# Fitting a nanobody to a ParE-like toxin

An exposed strand edge beside a helix poses a double chemical problem: a binder must satisfy backbone hydrogen bonds while fitting its side chains among greasy and charged neighbours. Our target, a ParE-like toxin domain protein from a type II bacterial toxin-antitoxin system, presents such a site.

Target sequence: MRLLVTPTFARAVKKLHPRQKVELDEAVRIIAQDPGIGEAKVGDLAGVQVYKLRMANQLCLVAYRVMDADTVKLLMVGPHENFYRDLKRAES

Starting nanobody: QLQLVESGGGLVQAGGSMRLSCAASGSGIVSYSGWHRQAPGKQRELVAAIFGGITIYDDSVKGRFTISRDNTKNTVYLQMNSLKVEDTAVYYCARGLYWNTPPDYWGQGTQVTVSS

Predicted starting complex, target first:
């Protein structure tokens, strides 16, 4: 499985606490193993999937696209607050 | 102590290709191998990583760069094709436990310069 990382995702990862980074790595491995696991979005975010996880006991989201059978693009990670507004802005 | 030695850097024309190598020796507990780069005036950034059956790439190198591993030589490669002036940077080999945390081991870096 090939994963692509956007600048938005990379910047968000740099801000994470070390424990959160470990938890994100586990989520990324889950997504790579089963790309269909996220909740599929519609409308302006059609084609985007969102995976929910807890990082340092905070509800967070990972947004991604399945590009093809062997490729997933990681779009954004962060807390639920304002996540969809910010995601729509980054994806437009 | 795990030691990493990069080779293969240098000057190349835009549109050209270059292959970086990173040989590891010694011992250490690691699970990923990767390449980072630092362009003039910018922070050091992940370019590519390999761990398990997964490869990770910065989106800006999609389709141009390929990370690979030869476990028999304990060596990791970065094949860089269709090079752009923007790829000019010092490239660092790295290894650690998690691709998204600071690496535990770094090479000394190798300069890649892409001229127009």

All structures and binding effects here come from a predictive model, not from experiments. Numbering runs sequentially along each chain.

Initially, the nanobody's CDR2 and adjoining framework pair with the target strand from Met1 to Val5, while CDR3 meets the target helix around Lys21 and Asp25. Each candidate is made from, and compared with, the best design so far, called the parent.

## T55Q

What happens when a CDR2 threonine becomes a longer glutamine? T55Q is predicted to bind better and becomes the parent. Both residues make backbone hydrogen bonds with target Met1 and Leu3, but glutamine also rests against Arg2, which may explain the gain.

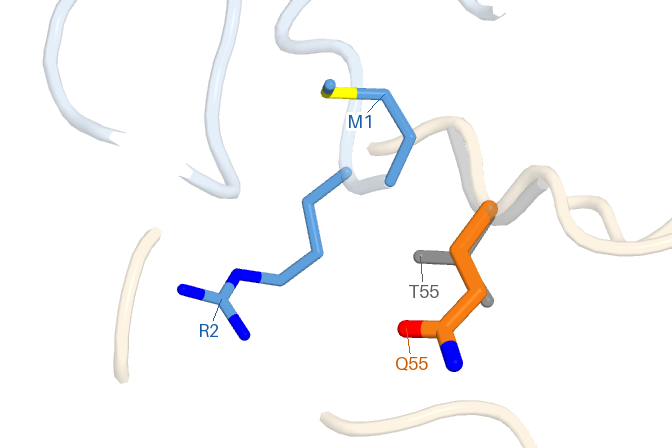
T55Q beside target Met1 and Arg2, with the old side chain gray, the new one orange and target residues blue. These views use one predicted model apiece and draw its polar contacts as dashes; some don't hold up in repeat predictions, and the text doesn't count them.

## I56Y

Can the neighbouring isoleucine give way to an aromatic ring? With I56Y, predicted binding is greatly reduced. Binder Ile56 lies against target Leu3, and tyrosine may be too bulky there. The candidate has no reliable modelled position on the target, so its contacts are unknown.

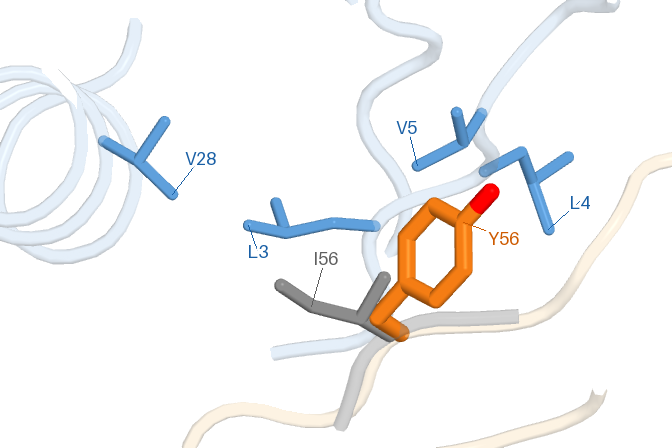
I56Y overlaid on the parent's pose, near target Leu3, Val5 and Val28.

## W99F

How does a smaller ring fare in CDR3? W99F makes the modelled interaction much weaker, leaving no dependable complex. Binder Trp99 donates a hydrogen bond to target Asp25. Phenylalanine's ring cannot, and this parent may rely on that bond.

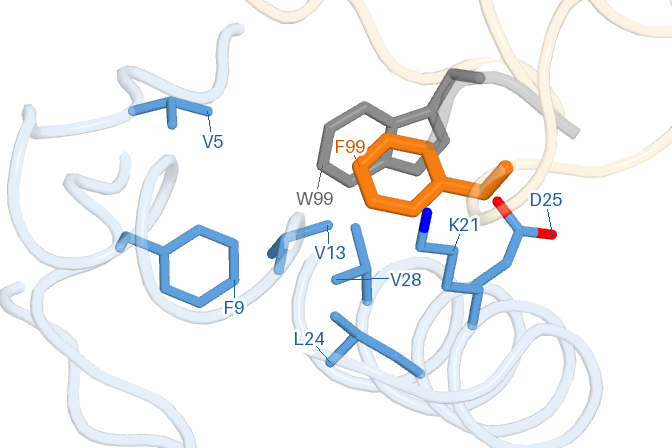
W99F overlaid on the parent's pose, near target Phe9, Leu24, Asp25 and Val28.

## T101V

Does trading a hydroxyl for a methyl matter? T101V is a far poorer predicted binder, with an uncertain placement. Thr101 of CDR3 touches target Lys21. Since valine is nearly the same size, polarity may matter, though that contact alone does not explain the loss.

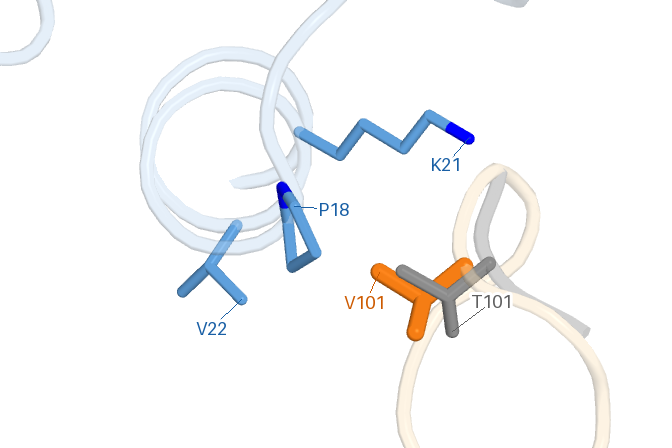
T101V with target Pro18, Lys21 and Val22.

## Y98W

What about a larger ring at binder position 98? Y98W is expected to reduce affinity sharply. The CDR3 tyrosine sits against target Val22 and Asp25, whereas the tryptophan candidate cannot be placed with confidence. Its double ring may fit this helix surface poorly.

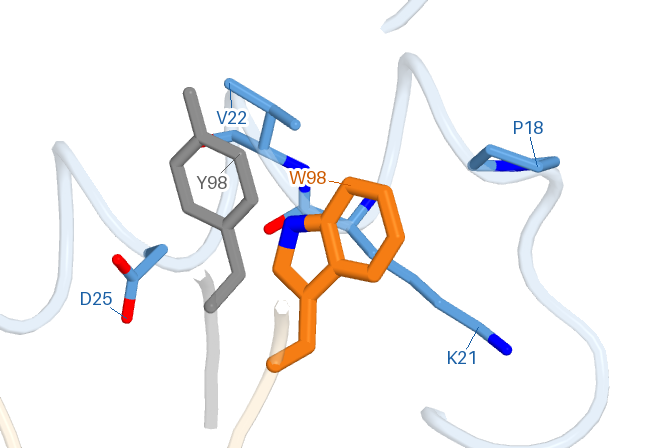
Y98W with target Pro18, Lys21, Val22 and Asp25.

## Y98M

Would a flexible side chain suit the same spot? Y98M is predicted to bind much worse, and no trustworthy arrangement emerges. Methionine lacks tyrosine's flat face and hydroxyl, suggesting that target Val22 and Asp25 need more than a greasy partner.

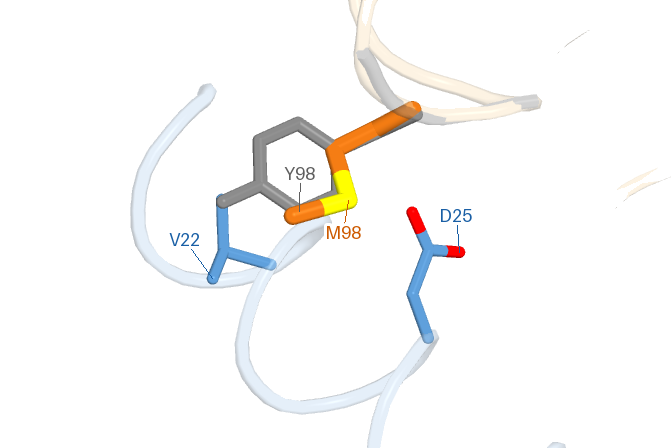
Y98M with target Val22 and Asp25.

## F51K/I56R

What do two positive charges do in CDR2? F51K/I56R greatly weakens the modelled interaction and leaves its geometry unresolved. In the parent, Phe51 touches target Arg29 and Ile56 touches target Leu3. Lysine could repel the former, and arginine could suit the latter poorly, but the effects cannot be separated.

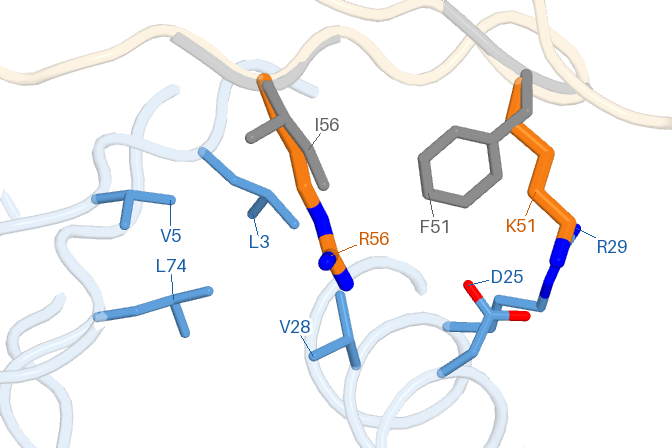
F51K/I56R overlaid on the parent's pose, near target Leu3, Asp25, Val28 and Arg29.

## Y57R

Can arginine stand in for a strand-pairing tyrosine? Predicted binding is much reduced by Y57R, with no credible placement. Binder Tyr57 bonds to the backbone of target Leu3 and Val5 while lying against Arg2 and Leu4. Arginine could keep those bonds, but it removes the ring and would probably bring like charges together.

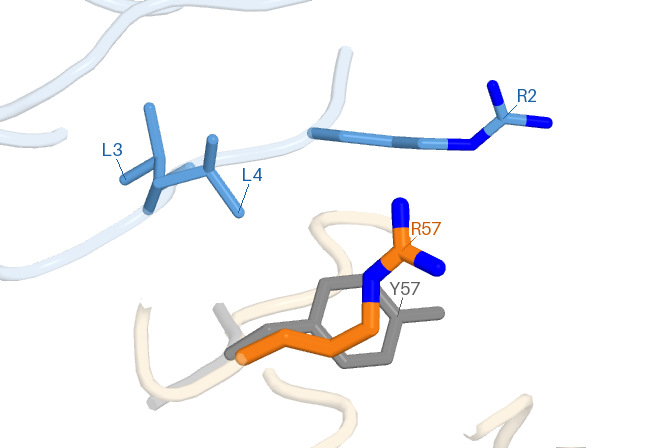
Y57R with target Arg2, Leu3 and Leu4.

## I56L/Y57R

Does a leucine next door change how that arginine fares? I56L/Y57R is also a far poorer predicted binder, with no reliable structure. It alters both side chains that cover target Arg2, Leu3 and Leu4 from CDR2 positions 56 and 57. Because Y57R alone causes a large loss, we learn little about leucine.

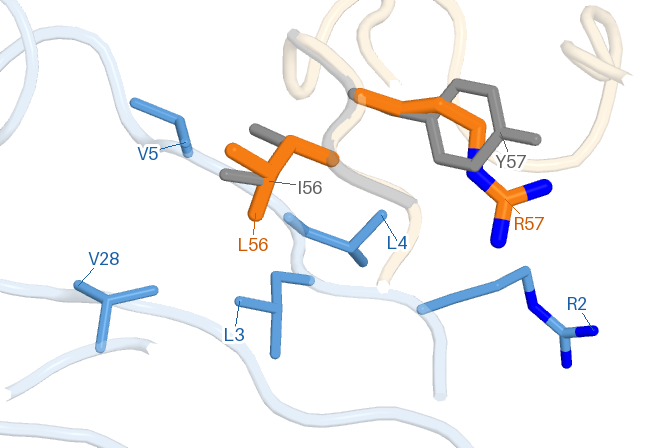
I56L/Y57R overlaid on the parent's pose, near target Arg2, Leu3, Leu4 and Val5.

## F51S/G53A

What if one CDR2 residue shrinks while another grows? F51S/G53A improves predicted binding, and both edits are carried forward. Binder Ser51 hydrogen-bonds to target Arg29, which phenylalanine only leaned against, and Ala53 keeps glycine's backbone bond to target Met1. Binder Trp99 also gains contact with target Phe9. A polar partner for arginine or a stiffer loop could help, but neither edit is tested alone.

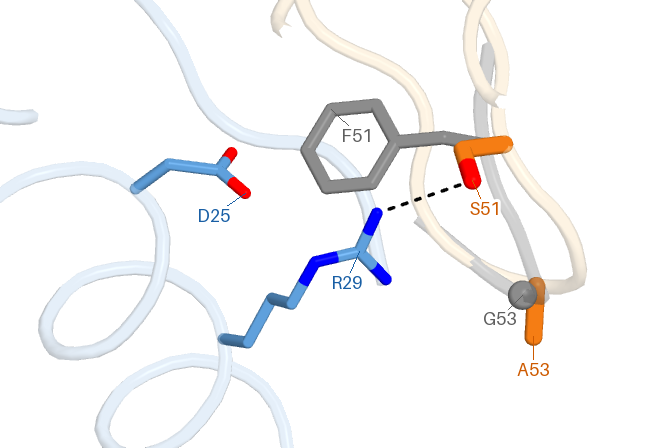
F51S/G53A with target Asp25 and Arg29.

## Y98D

How does an acid do at binder position 98? Y98D is predicted to bind far worse, and its position on the target is unsettled. It removes the ring that covers target Val22 and Asp25, and would probably set a negative charge beside that aspartate.

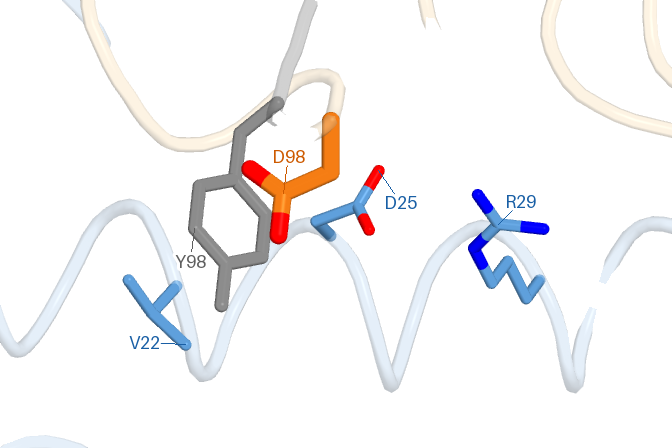
Y98D overlaid on the parent's pose, near target Val22, Asp25 and Arg29.

## N100F

Is a polar CDR3 residue worth exchanging for a hydrophobic ring? N100F is expected to enhance affinity and joins the parent. Binder Asn100 touches target Lys21 and hydrogen-bonds to its backbone. Phe100 instead nestles among target Phe9, Val13, Leu24, Asp25 and Val28, and burying this mostly greasy patch plausibly outweighs the lost bond.

Other contacts shift too. Binder Trp99 leaves target Val5 and Phe9 for Asp25 and Val28, gaining a backbone hydrogen bond to Asp25, while binder Tyr57 loses touch with target Leu4.

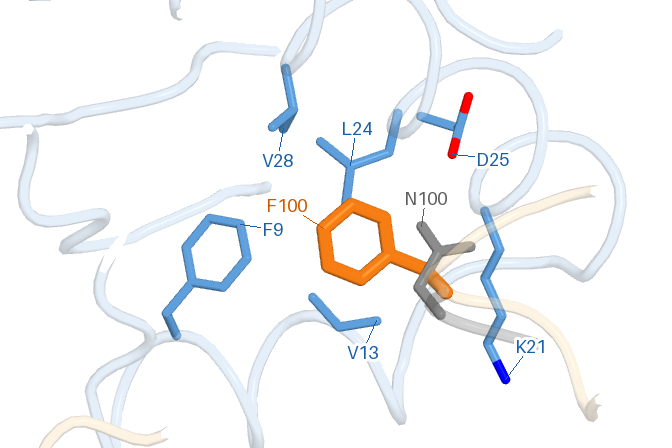
N100F with target Phe9, Val13, Lys21, Leu24, Asp25 and Val28.

## I56Y/Y98L

What follows from adding a ring in CDR2 and removing one in CDR3? With I56Y/Y98L, the modelled interaction gets much weaker and yields no dependable contacts. The replaced residues touch target Leu3 (Ile56) and target Val22 and Asp25 (Tyr98). I56Y alone is damaging in an earlier parent, so leucine's share is unclear.

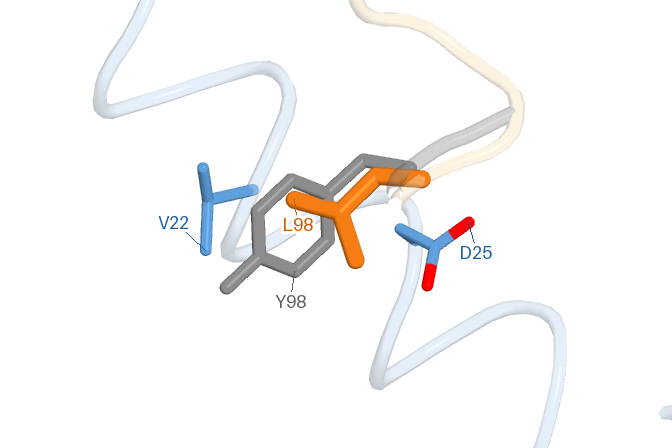
The Y98L edit with target Val22 and Asp25.

## S51G

Does binder position 51 need a side chain? Predicted binding is essentially unchanged by S51G, and the parent keeps serine. Glycine loses the hydrogen bond to target Arg29 and makes no lasting contact, so that bond appears dispensable.

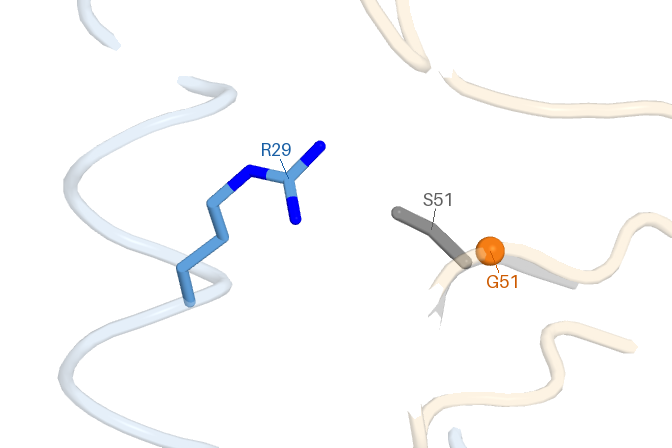
S51G with target Arg29.

## W99F beside Phe100

How does phenylalanine at binder position 99 fare in the current parent? This time W99F gives a better predicted binder and is retained. Like tryptophan, Phe99 uses its backbone to bond to target Asp25 and lies against Arg29. It gives up packing with target Asp25 and Val28, and binder Phe100 also loses contact with Asp25.

With Phe100 in the hydrophobic patch and the backbone supplying the hydrogen bond, tryptophan's ring nitrogen is probably no longer needed. That would explain tolerance, although the contacts do not explain the gain.

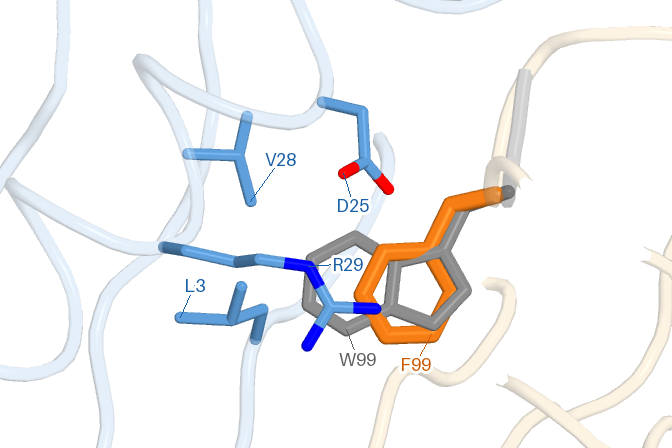
W99F with target Leu3, Asp25, Val28 and Arg29.

## D58W/F99K

What comes of a tryptophan in CDR2 together with a lysine in CDR3? D58W/F99K is predicted to bind worse. Binder Asp58 only grazes target Val5, whereas Trp58 covers Val5, Pro7 and Ala10, and binder Asp59 gains contact with target Thr6. Lys99 keeps the backbone bond to target Asp25 and adds packing and a salt bridge there.

However, target Arg29 loses its contact with binder Phe99 and its hydrogen bonds from binder Ser31 and Ser51. Those losses, or the cost of stripping water from lysine, may outweigh the additions, though neither edit can be blamed alone.

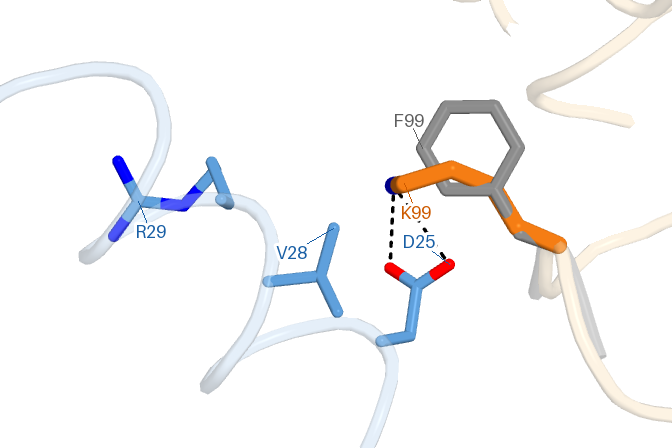
The F99K edit with target Asp25, Val28 and Arg29.

## S31W

Can CDR1 use a large aromatic residue? S31W is expected to reduce affinity. Binder Ser31 hydrogen-bonds to target Arg29, while tryptophan finds no consistent partner, apparently giving up a polar contact for nothing in return.

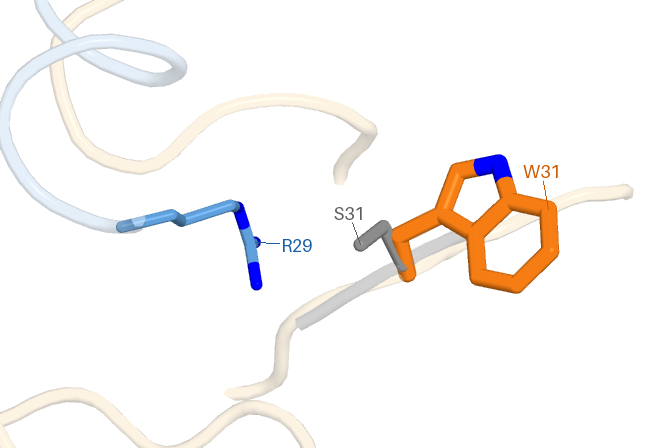
S31W with target Arg29.

## I54L

Does the branching of a CDR2 side chain matter? I54L leaves predicted binding about the same, so isoleucine stays. Both residues touch target Leu3, Arg29 and Ala32. Leucine also reaches Met1 without evident benefit, suggesting that either hydrophobic shape serves.

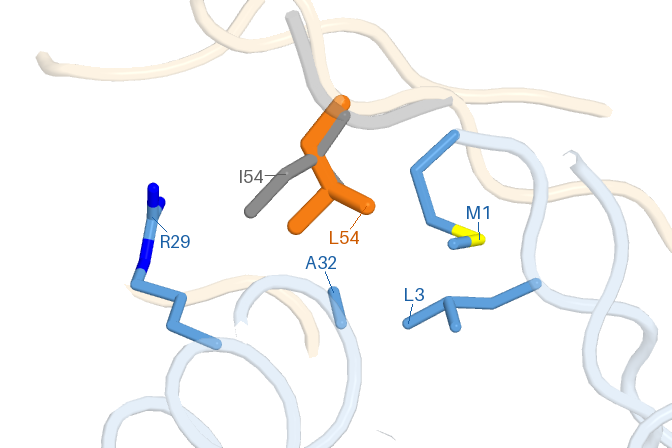
I54L with target Met1, Leu3, Arg29 and Ala32.

## F51S/G53A/T55Q/W99F/N100F

The best design carries these five edits and is predicted to bind far better than the starting nanobody, with a confidently modelled interface.

Final sequence: QLQLVESGGGLVQAGGSMRLSCAASGSGIVSYSGWHRQAPGKQRELVAAISGAIQIYDDSVKGRFTISRDNTKNTVYLQMNSLKVEDTAVYYCARGLYFFTPPDYWGQGTQVTVSS

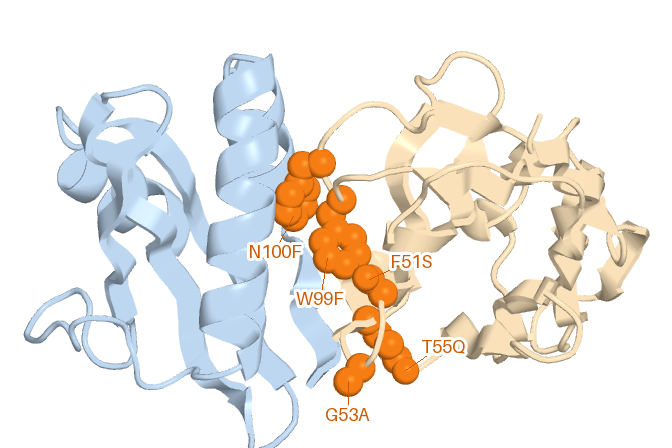
The whole final complex, with the target pale blue, the binder pale orange and side chains that differ from the start as orange spheres.

What does this target want from a binder? Along its strand, the predictions favor backbone pairing through binder Ala53, Gln55, Tyr57 and Asp59. They favor aliphatic side chains at 54 and 56 over target Leu3, and tyrosine at 57 against target Arg2. In the framework, Glu45 and Asp59 add salt bridges to target Lys14 and Lys73, respectively.

On the helices, the predictions favor binder Phe100 among target Phe9, Val13, Leu24 and Val28, with Tyr98 against target Val22 and Asp25, and Thr101 against target Lys21. Phenylalanine is preferred at 99 only in the later parent that contains Phe100. Near target Arg29, small residues suit the binder: serine at 31, and serine or glycine at 51.

The predictions disfavor tyrosine at binder position 56, arginine at 57, valine at 101, tryptophan at 31 and every tested replacement of Tyr98. Each candidate that adds lysine or arginine is also a poorer predicted binder, even when it gains a salt bridge.